The target was a Post-SET domain-containing protein from Solirubrobacterales. Its site was built around one helical face, with small nonpolar residues in the middle and a tryptophan among charged side chains at one end. A loop and nearby strands flanked it.

Target sequence: MESRAERLALNEAAFRVANERAREWEERHQEMETELYLCECGDLSCPERIPLSREAYESVRSDSRRFFCAPGHQITDVETVIERHEHYVVVEKDPEVARLVTETDPRQP

The starting design was a 72-residue minibinder: PTEELIEKFIEEMKEYFGDYFDSEEVRELLKKLNEEDLEIVMAIFAFLKDHSDDKKEVYEKIMFIIKIFADN

Co-folded model of the target and the binder:
């Protein structure tokens, strides 16, 4: 049985995969840049779409422990808010799940 | 989304879950998605299959996600 921290991290990682797929799909179809992304909080039922610039999105993806979510959707007993913006916050997962979020990151070799 | 893409996802679900789900209910939900959203749902399903050892849990999660996307 996975810990609560691990379950929440896997939910966030699933939405990270979804957001990466959305950008890949747009590239394949020569669409304009996506500026609305799925909220990467630990709630799989979250309906929120988050406005991020491409540059902001890439900044989050530069670290496997970073995710973004709608303000107030962060779960501070398993992650730390490291940036606050008008329409989203950037969180960093606690060390307990660092291996898990790194191992599930599509960008990691 | 195209009928081809919808049927592809339905076939993937049948392969993983067998005949335990209502494929007509799923088909009707998938028709409400655009093609990009269906590709996203397919990517999430692949991720869930790879990182869960409980098919019932995977089913519950993917159905919940499909319904969220269909309500957009």
């Amino acid at each position: 049985m996975e810990s609560r921290a691990e379950r929440l991290a896997l939910n966030e990682a699933a939405f990270r995969v979804a957001n990466e797929r959305a950008r890949e799909w747009e590239e394949r179809h020569q669409e304009m840049e996506t500026e609305l992304y799925l909220c990467e909080c630990g709630d799989l039922s979250c309906p929120e779409r988050i406005p991020l610039s491409r540059e902001a999105y890439e900044s989050v993806r530069s670290d496997s422990r970073r995710f973004f979510c709608a303000p107030g959707h962060q779960i501070t007993d398993v992650e730390t808010v490291i940036e606050r913006h008008e329409h989203y916050v950037v969180v960093e997962k606690d060390p307990e799940v660092a291996r898990l979020v790194t191992e599930t990151d599509p960008r990691q070799p | 989304p195209t009928e081809e893409l919808i049927e592809k996802f339905i076939e993937e679900m049948k392969e993983y879950f067998g005949d335990y789900f209502d494929s007509e209910e799923v088909r009707e939900l998938l028709k409400k998605l655009n093609e990009e959203d269906l590709e996203i749902v397919m990517a999430i399903f692949a991720f869930l299959k790879d990182h869960s050892d409980d098919k019932k849990e995977v089913y519950e999660k993917i159905m919940f996600i499909i319904k969220i996307f269909a309500d957009n």

The binder's helix 3 lay along the helical face, with E35, E36 and E39 around target W25, followed by I40, A43, I44 and F47 covering the stretch from target A22 back to A13. On helix 4, binder K61, F64 and I68 met the target loop at L44 and S45, while F69 reached target L38. Every structure and outcome here was a computational prediction, and none was measured in the lab.

## Tyrosine at position 43

Once A43->Y was introduced, the predicted interaction weakened. Binder A43, in helix 3, had rested its methyl group against target R21. The tyrosine variant could not be placed reliably, so there were no new contacts to read, but a large ring probably did not fit where the helices ran so close.

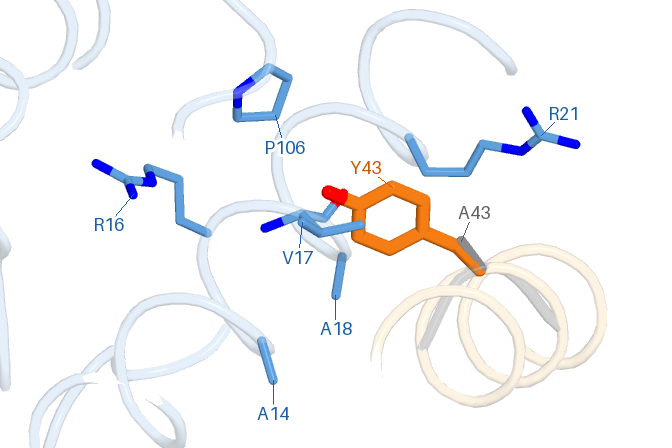
A43->Y laid onto the earlier design's pose, with the old side chain gray, the new one orange, and target residues including V17, A18 and R21 blue. Only one of the repeated predictions is pictured each time, with dashes for its possible hydrogen bonds; the text goes by what most predictions agree on, which may be fewer bonds.

## Methionine at position 43

A43->M: a worse binder than the starting design, by prediction. Again the alanine's contact with target R21 gave way to an uncertain binding arrangement. Methionine is flexible and unbranched, so its sharing tyrosine's fate suggested that size itself was the problem.

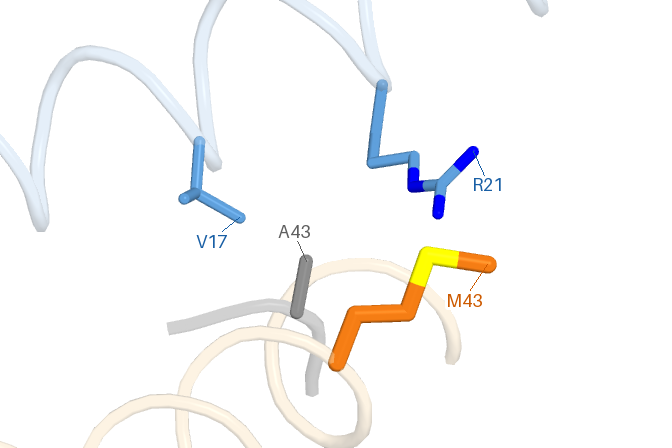
A43->M beside target V17 and R21.

## Glutamine at position 39

Binding was modelled for E39->Q, which neither helped nor hurt. Binder E39 had lain against target W25 and formed a salt bridge with R28. Glutamine kept the tryptophan contact and hydrogen-bonded to target R21 instead, apparently an even trade. The starting design remained the current lead.

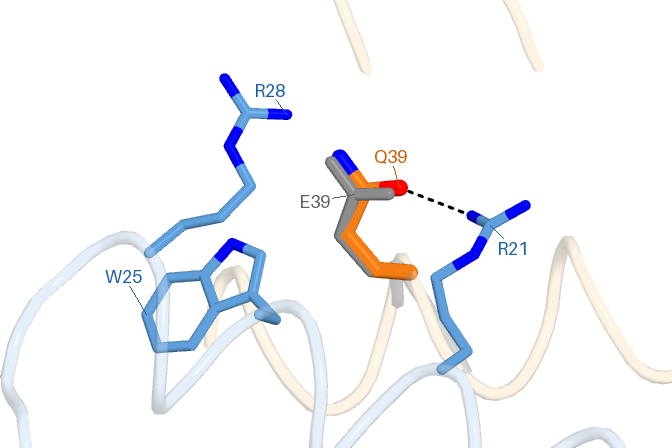
E39->Q with target R21, W25 and R28.

## Lysine at position 36

With E36->K in place, the predicted interaction strengthened greatly. Binder E36 had touched target W25 while holding its negative charge close to target E26. Lysine lay along target A22, W25 and E26 and made a salt bridge with that glutamate. Turning a repulsion into an attraction was the likely source of the gain, and this variant became the current lead.

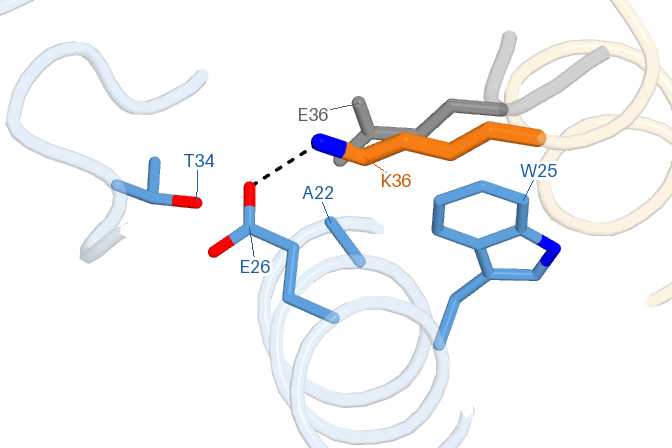
E36->K with target A22, W25, E26 and T34.

## Histidine at position 47

F47->H: a far worse binder in the prediction. In the current lead, this helix 3 phenylalanine covered a largely nonpolar patch of target L10, A13, A14, V17 and T104. Histidine kept the middle three and hydrogen-bonded to the L10 backbone, but lost T104. The bond seemed poor compensation for a smaller, more polar ring.

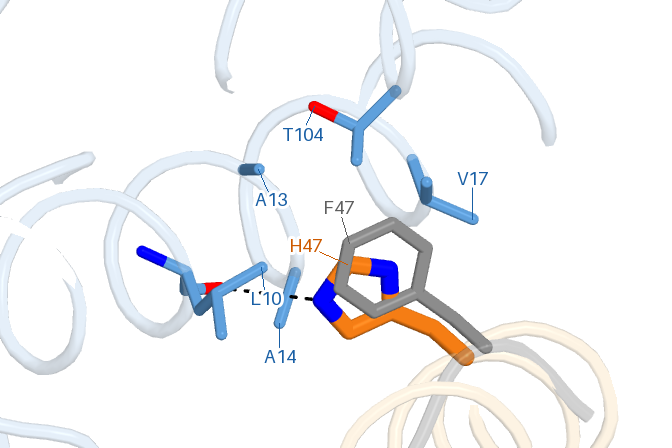
F47->H among target L10, A13, A14, V17 and T104.

## Leucine at position 61

Binding was computed for K61->L, which hurt it badly. Binder K61, on helix 4, had both leaned on target L44 and donated a hydrogen bond to target N11. Leucine preserved only the L44 contact, and binder I68 came away from target S45. Lysine's polar tip may have helped hold the helix in position.

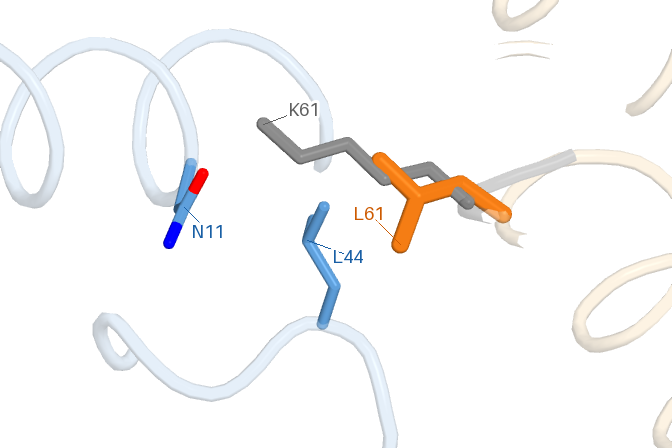
K61->L near target N11 and L44.

## Arginine at position 36

After K36->R, the predicted interaction persisted essentially unaltered. Arginine retained the packing against target A22 and W25 and the salt bridge to E26, so either cation appeared to serve. A new hydrogen bond to target T34 and a contact between binder I65 and target F15 brought no clear benefit, and lysine stayed.

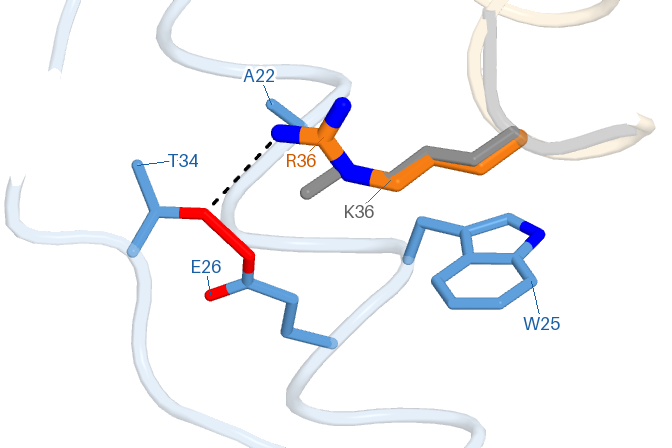
K36->R with target A22, W25, E26 and T34.

## Alanine at position 39

E39->A: no real change in expected binding. Alanine still touched target W25 but could not make the salt bridge to R28. That ion pair was probably worth little, as is common when water competes for both charges. The current lead kept its glutamate.

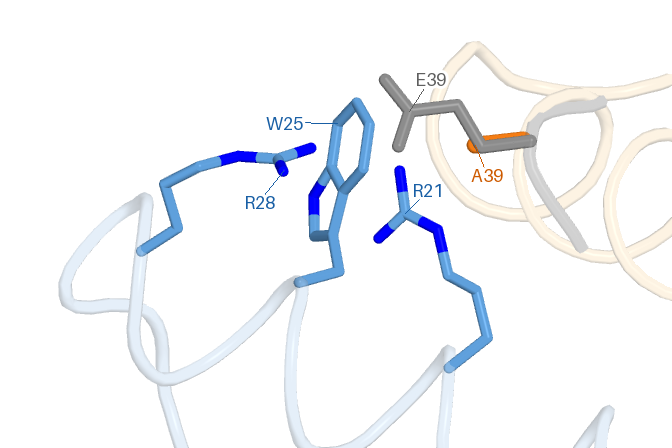
E39->A near target R21, W25 and R28.

## Methionine at position 61

Binding was modelled for K61->M, which hurt it severely. Methionine kept target L44 and added A14 and F15, yet gave up the hydrogen bond to N11. Binder F47 also lost target L10, and binder I68 lost target S45. As with leucine, nonpolar contact did not seem to replace what the lysine amine provided.

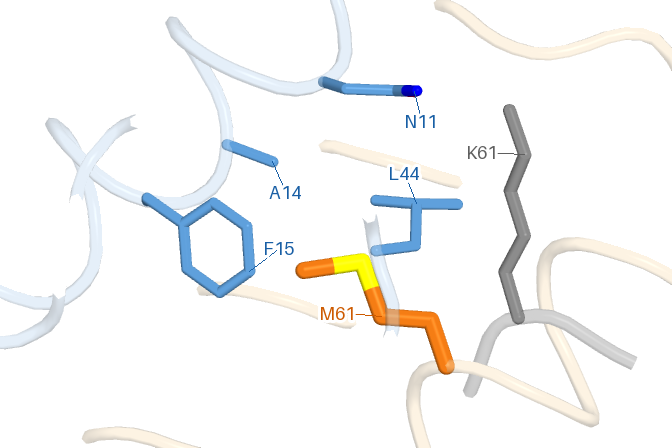
K61->M among target N11, A14, F15 and L44.

## Isoleucine at position 36

Once K36->I was made, the predicted interaction weakened sharply. Isoleucine still lay against target A22 and W25, but the salt bridge to E26 vanished, as did the bond from binder K61 to target N11. Those losses presumably outweighed a new salt bridge between binder E39 and target R21.

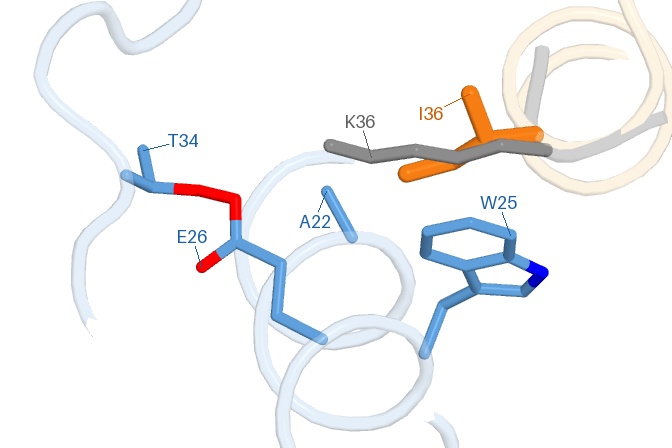
K36->I with target A22, W25, E26 and T34.

## Arginine at position 39

E39->R: about the same predicted binding, and no change of lead. Arginine kept the contact with target W25 and dropped the salt bridge to R28. Since even a charge reversal was tolerated, charge appeared to matter much less here than one turn away at binder position 36.

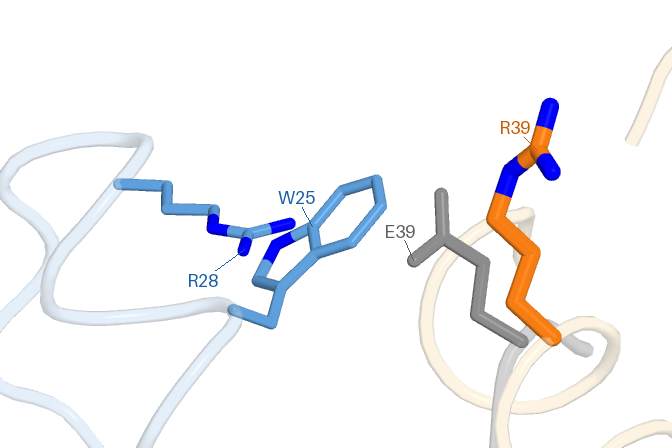
E39->R beside target W25 and R28.

## Tyrosine at position 40

Binding was computed for I40->Y, which hurt it greatly. Binder I40 had sat against target A18, R21 and A22; tyrosine kept both alanines and exchanged R21 for target L38. Helix 3 gained contacts elsewhere, including a salt bridge from binder D37 to target R49, but K36 lost target A22 and E39 lost target R28. The reshuffling suggested that the ring had disturbed the seating of the helix.

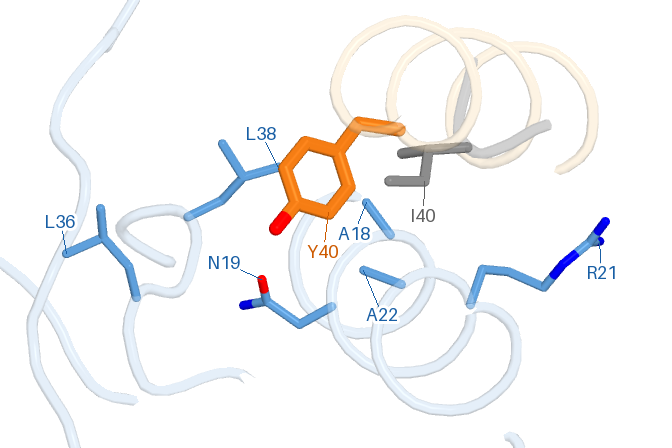
I40->Y with target A18, R21, A22 and L38.

## Leucine at position 36

With K36->L introduced, the modelled interaction weakened, though less than with isoleucine. Leucine covered target A22 and W25 but offered E26 no partner, while binder E39 switched its salt bridge from target R28 to R21. Both hydrophobic replacements thus pointed to a value in the positive charge beyond simply removing the original acid.

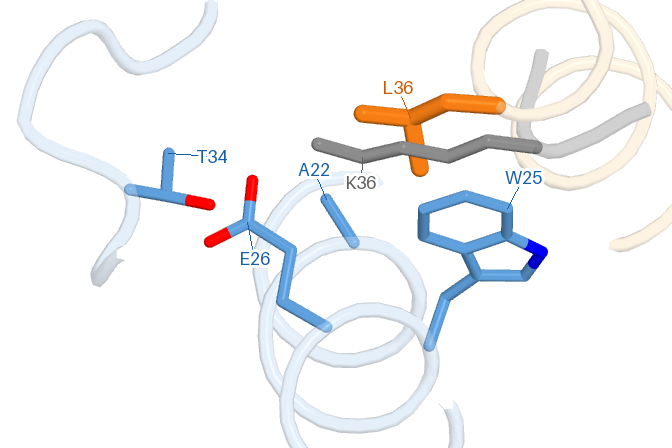
K36->L with target A22, W25, E26 and T34.

## Asparagine at position 68

I68->N: a better binder, as predicted by the model. Near the end of helix 4, isoleucine had merely rested on target S45. Asparagine hydrogen-bonded to the backbone of target S45 and C46 and to R49, and binder I65 picked up target F15. Loops often leave backbone groups unpaired, which may explain why an amide suited this spot. The current lead now carried E36->K/I68->N.

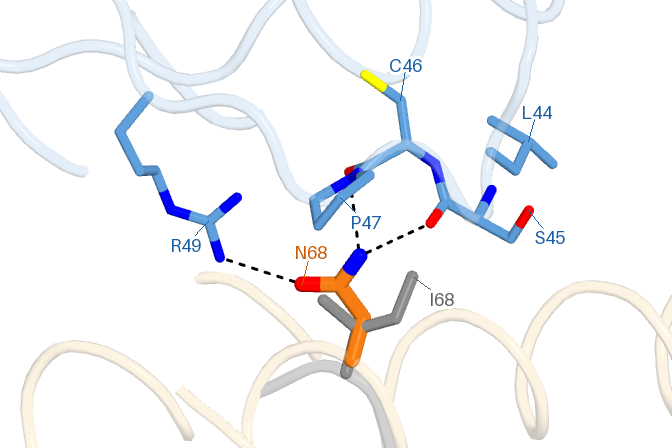
I68->N alongside target L44, S45, C46, P47 and R49.

## Arginine at position 47

Binding was modelled for F47->R, which hurt it drastically. Phenylalanine had spanned target L10, A13, A14, V17 and T104, whereas the arginine variant had no dependable placement. Taken with the histidine result, this suggested that the patch accommodated polar or charged groups poorly.

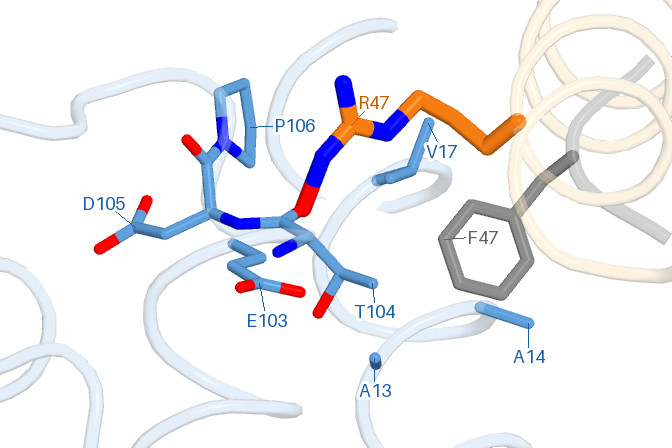
F47->R near target A13, A14, V17 and T104.

## Alanine at position 64

Once F64->A was introduced, the predicted interaction strengthened. The helix 4 phenylalanine had pressed on target S45, while alanine only grazed L44 and S45, so the contacts did not explain the gain. Possibly removing the ring let the helix settle more comfortably against the loop. The current lead became E36->K/F64->A/I68->N.

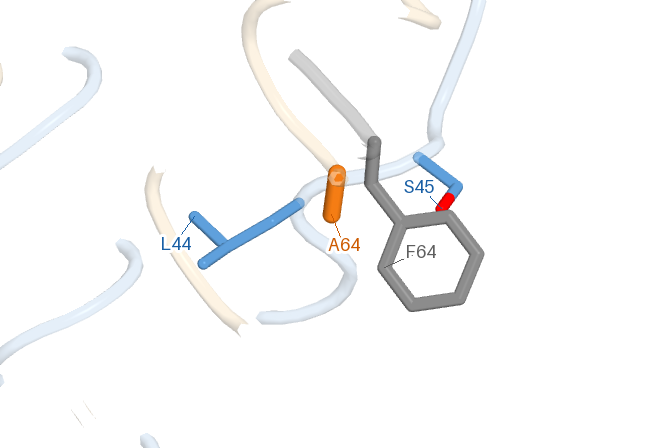
F64->A beside target L44 and S45.

## Tyrosine at position 57

E57->Y: a worse binder in the prediction. Binder E57, on helix 4, had sat near the like charge of target E2. Tyrosine instead lay against target R7 and hydrogen-bonded to N11, and binder D54 gained a salt bridge to R7. However, binder K61 lost its own bond to N11, and binder N68 lost its packing on target S45 and a bond it now made to the L44 backbone. Tyrosine may have displaced more useful interactions than it created.

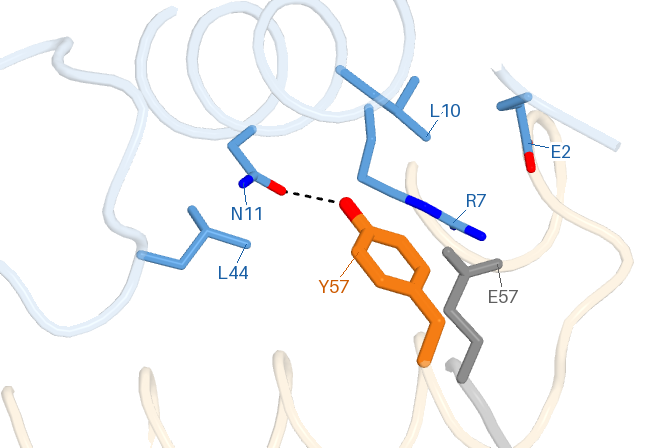
E57->Y with target E2, R7, L10, N11 and L44.

## Proline at position 55

Binding was computed for K55->P, which made little difference and was not kept. Neither residue contacted the target consistently, although binder N68 lost its packing against target S45. Proline usually disrupts helices, but was perhaps tolerated because it came so early in helix 4.

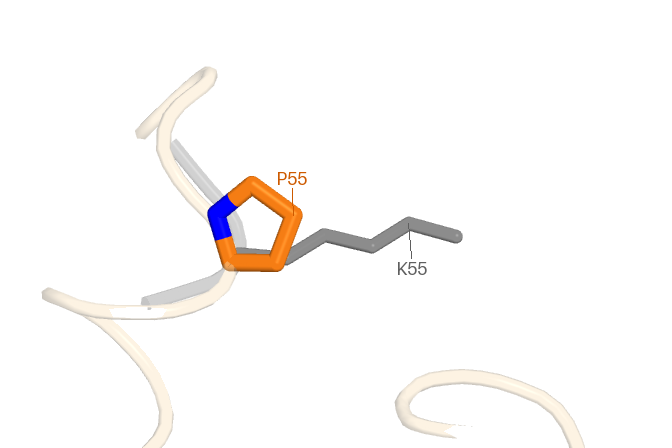
K55->P, with no target residue close enough to be drawn.

## Leucine at position 69

After F69->L, the predicted interaction stayed much as it was, and the current lead was retained. Leucine met target L38 just as phenylalanine had, suggesting that an aromatic ring was unnecessary. Binder N68 gained a hydrogen bond to target R49 but stopped packing on S45, and binder I40 lost target R21.

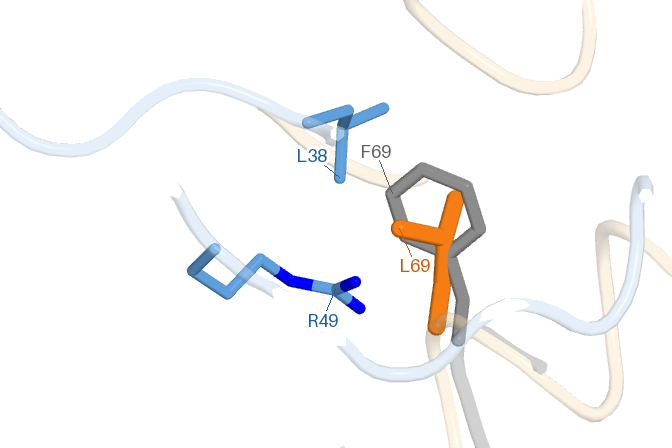
F69->L near target L38 and R49.

## The resulting design

The best design overall carried E36->K/F64->A/I68->N. It had a confidently modelled interface and was predicted to bind far better than the start.

Final sequence: PTEELIEKFIEEMKEYFGDYFDSEEVRELLKKLNEKDLEIVMAIFAFLKDHSDDKKEVYEKIMAIIKNFADN

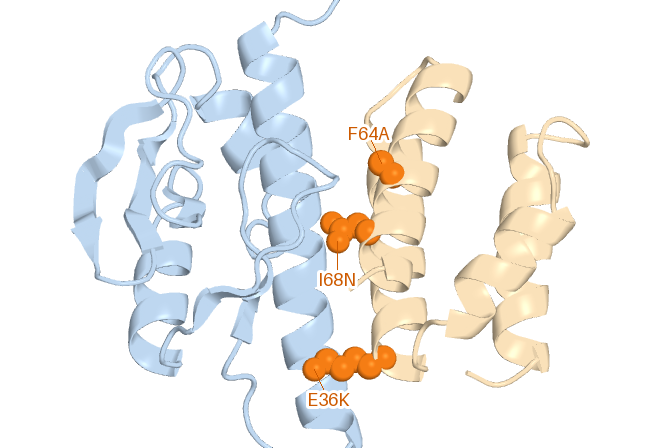
The whole final complex, with the target pale blue, the binder pale orange and the side chains from E36->K/F64->A/I68->N as orange spheres.

## What this target wants

On binder helix 3, the predictions favored a long, positively charged side chain at position 36, lysine or arginine, lying across target A22 and W25 and pairing with E26. An acid or a purely hydrophobic residue fared worse. Along the target helix they preferred a close nonpolar fit, with binder isoleucine at 40, alanine at 43 and phenylalanine at 47. Extra bulk at 40 or 43 and polarity at 47 were the things to avoid, whereas position 39 accepted small, neutral or oppositely charged replacements.

On binder helix 4, the predictions favored well-placed polar groups over added hydrophobic surface: lysine at 61 reaching target N11, and asparagine at 68 bonding to the backbone of the target's L44 to C46 loop. With that asparagine present, alanine was preferred to phenylalanine at 64, and either leucine or phenylalanine served at 69 against target L38. Every variant that lost the bond between binder K61 and target N11 was predicted to bind less well, so new contacts were best not bought at its expense.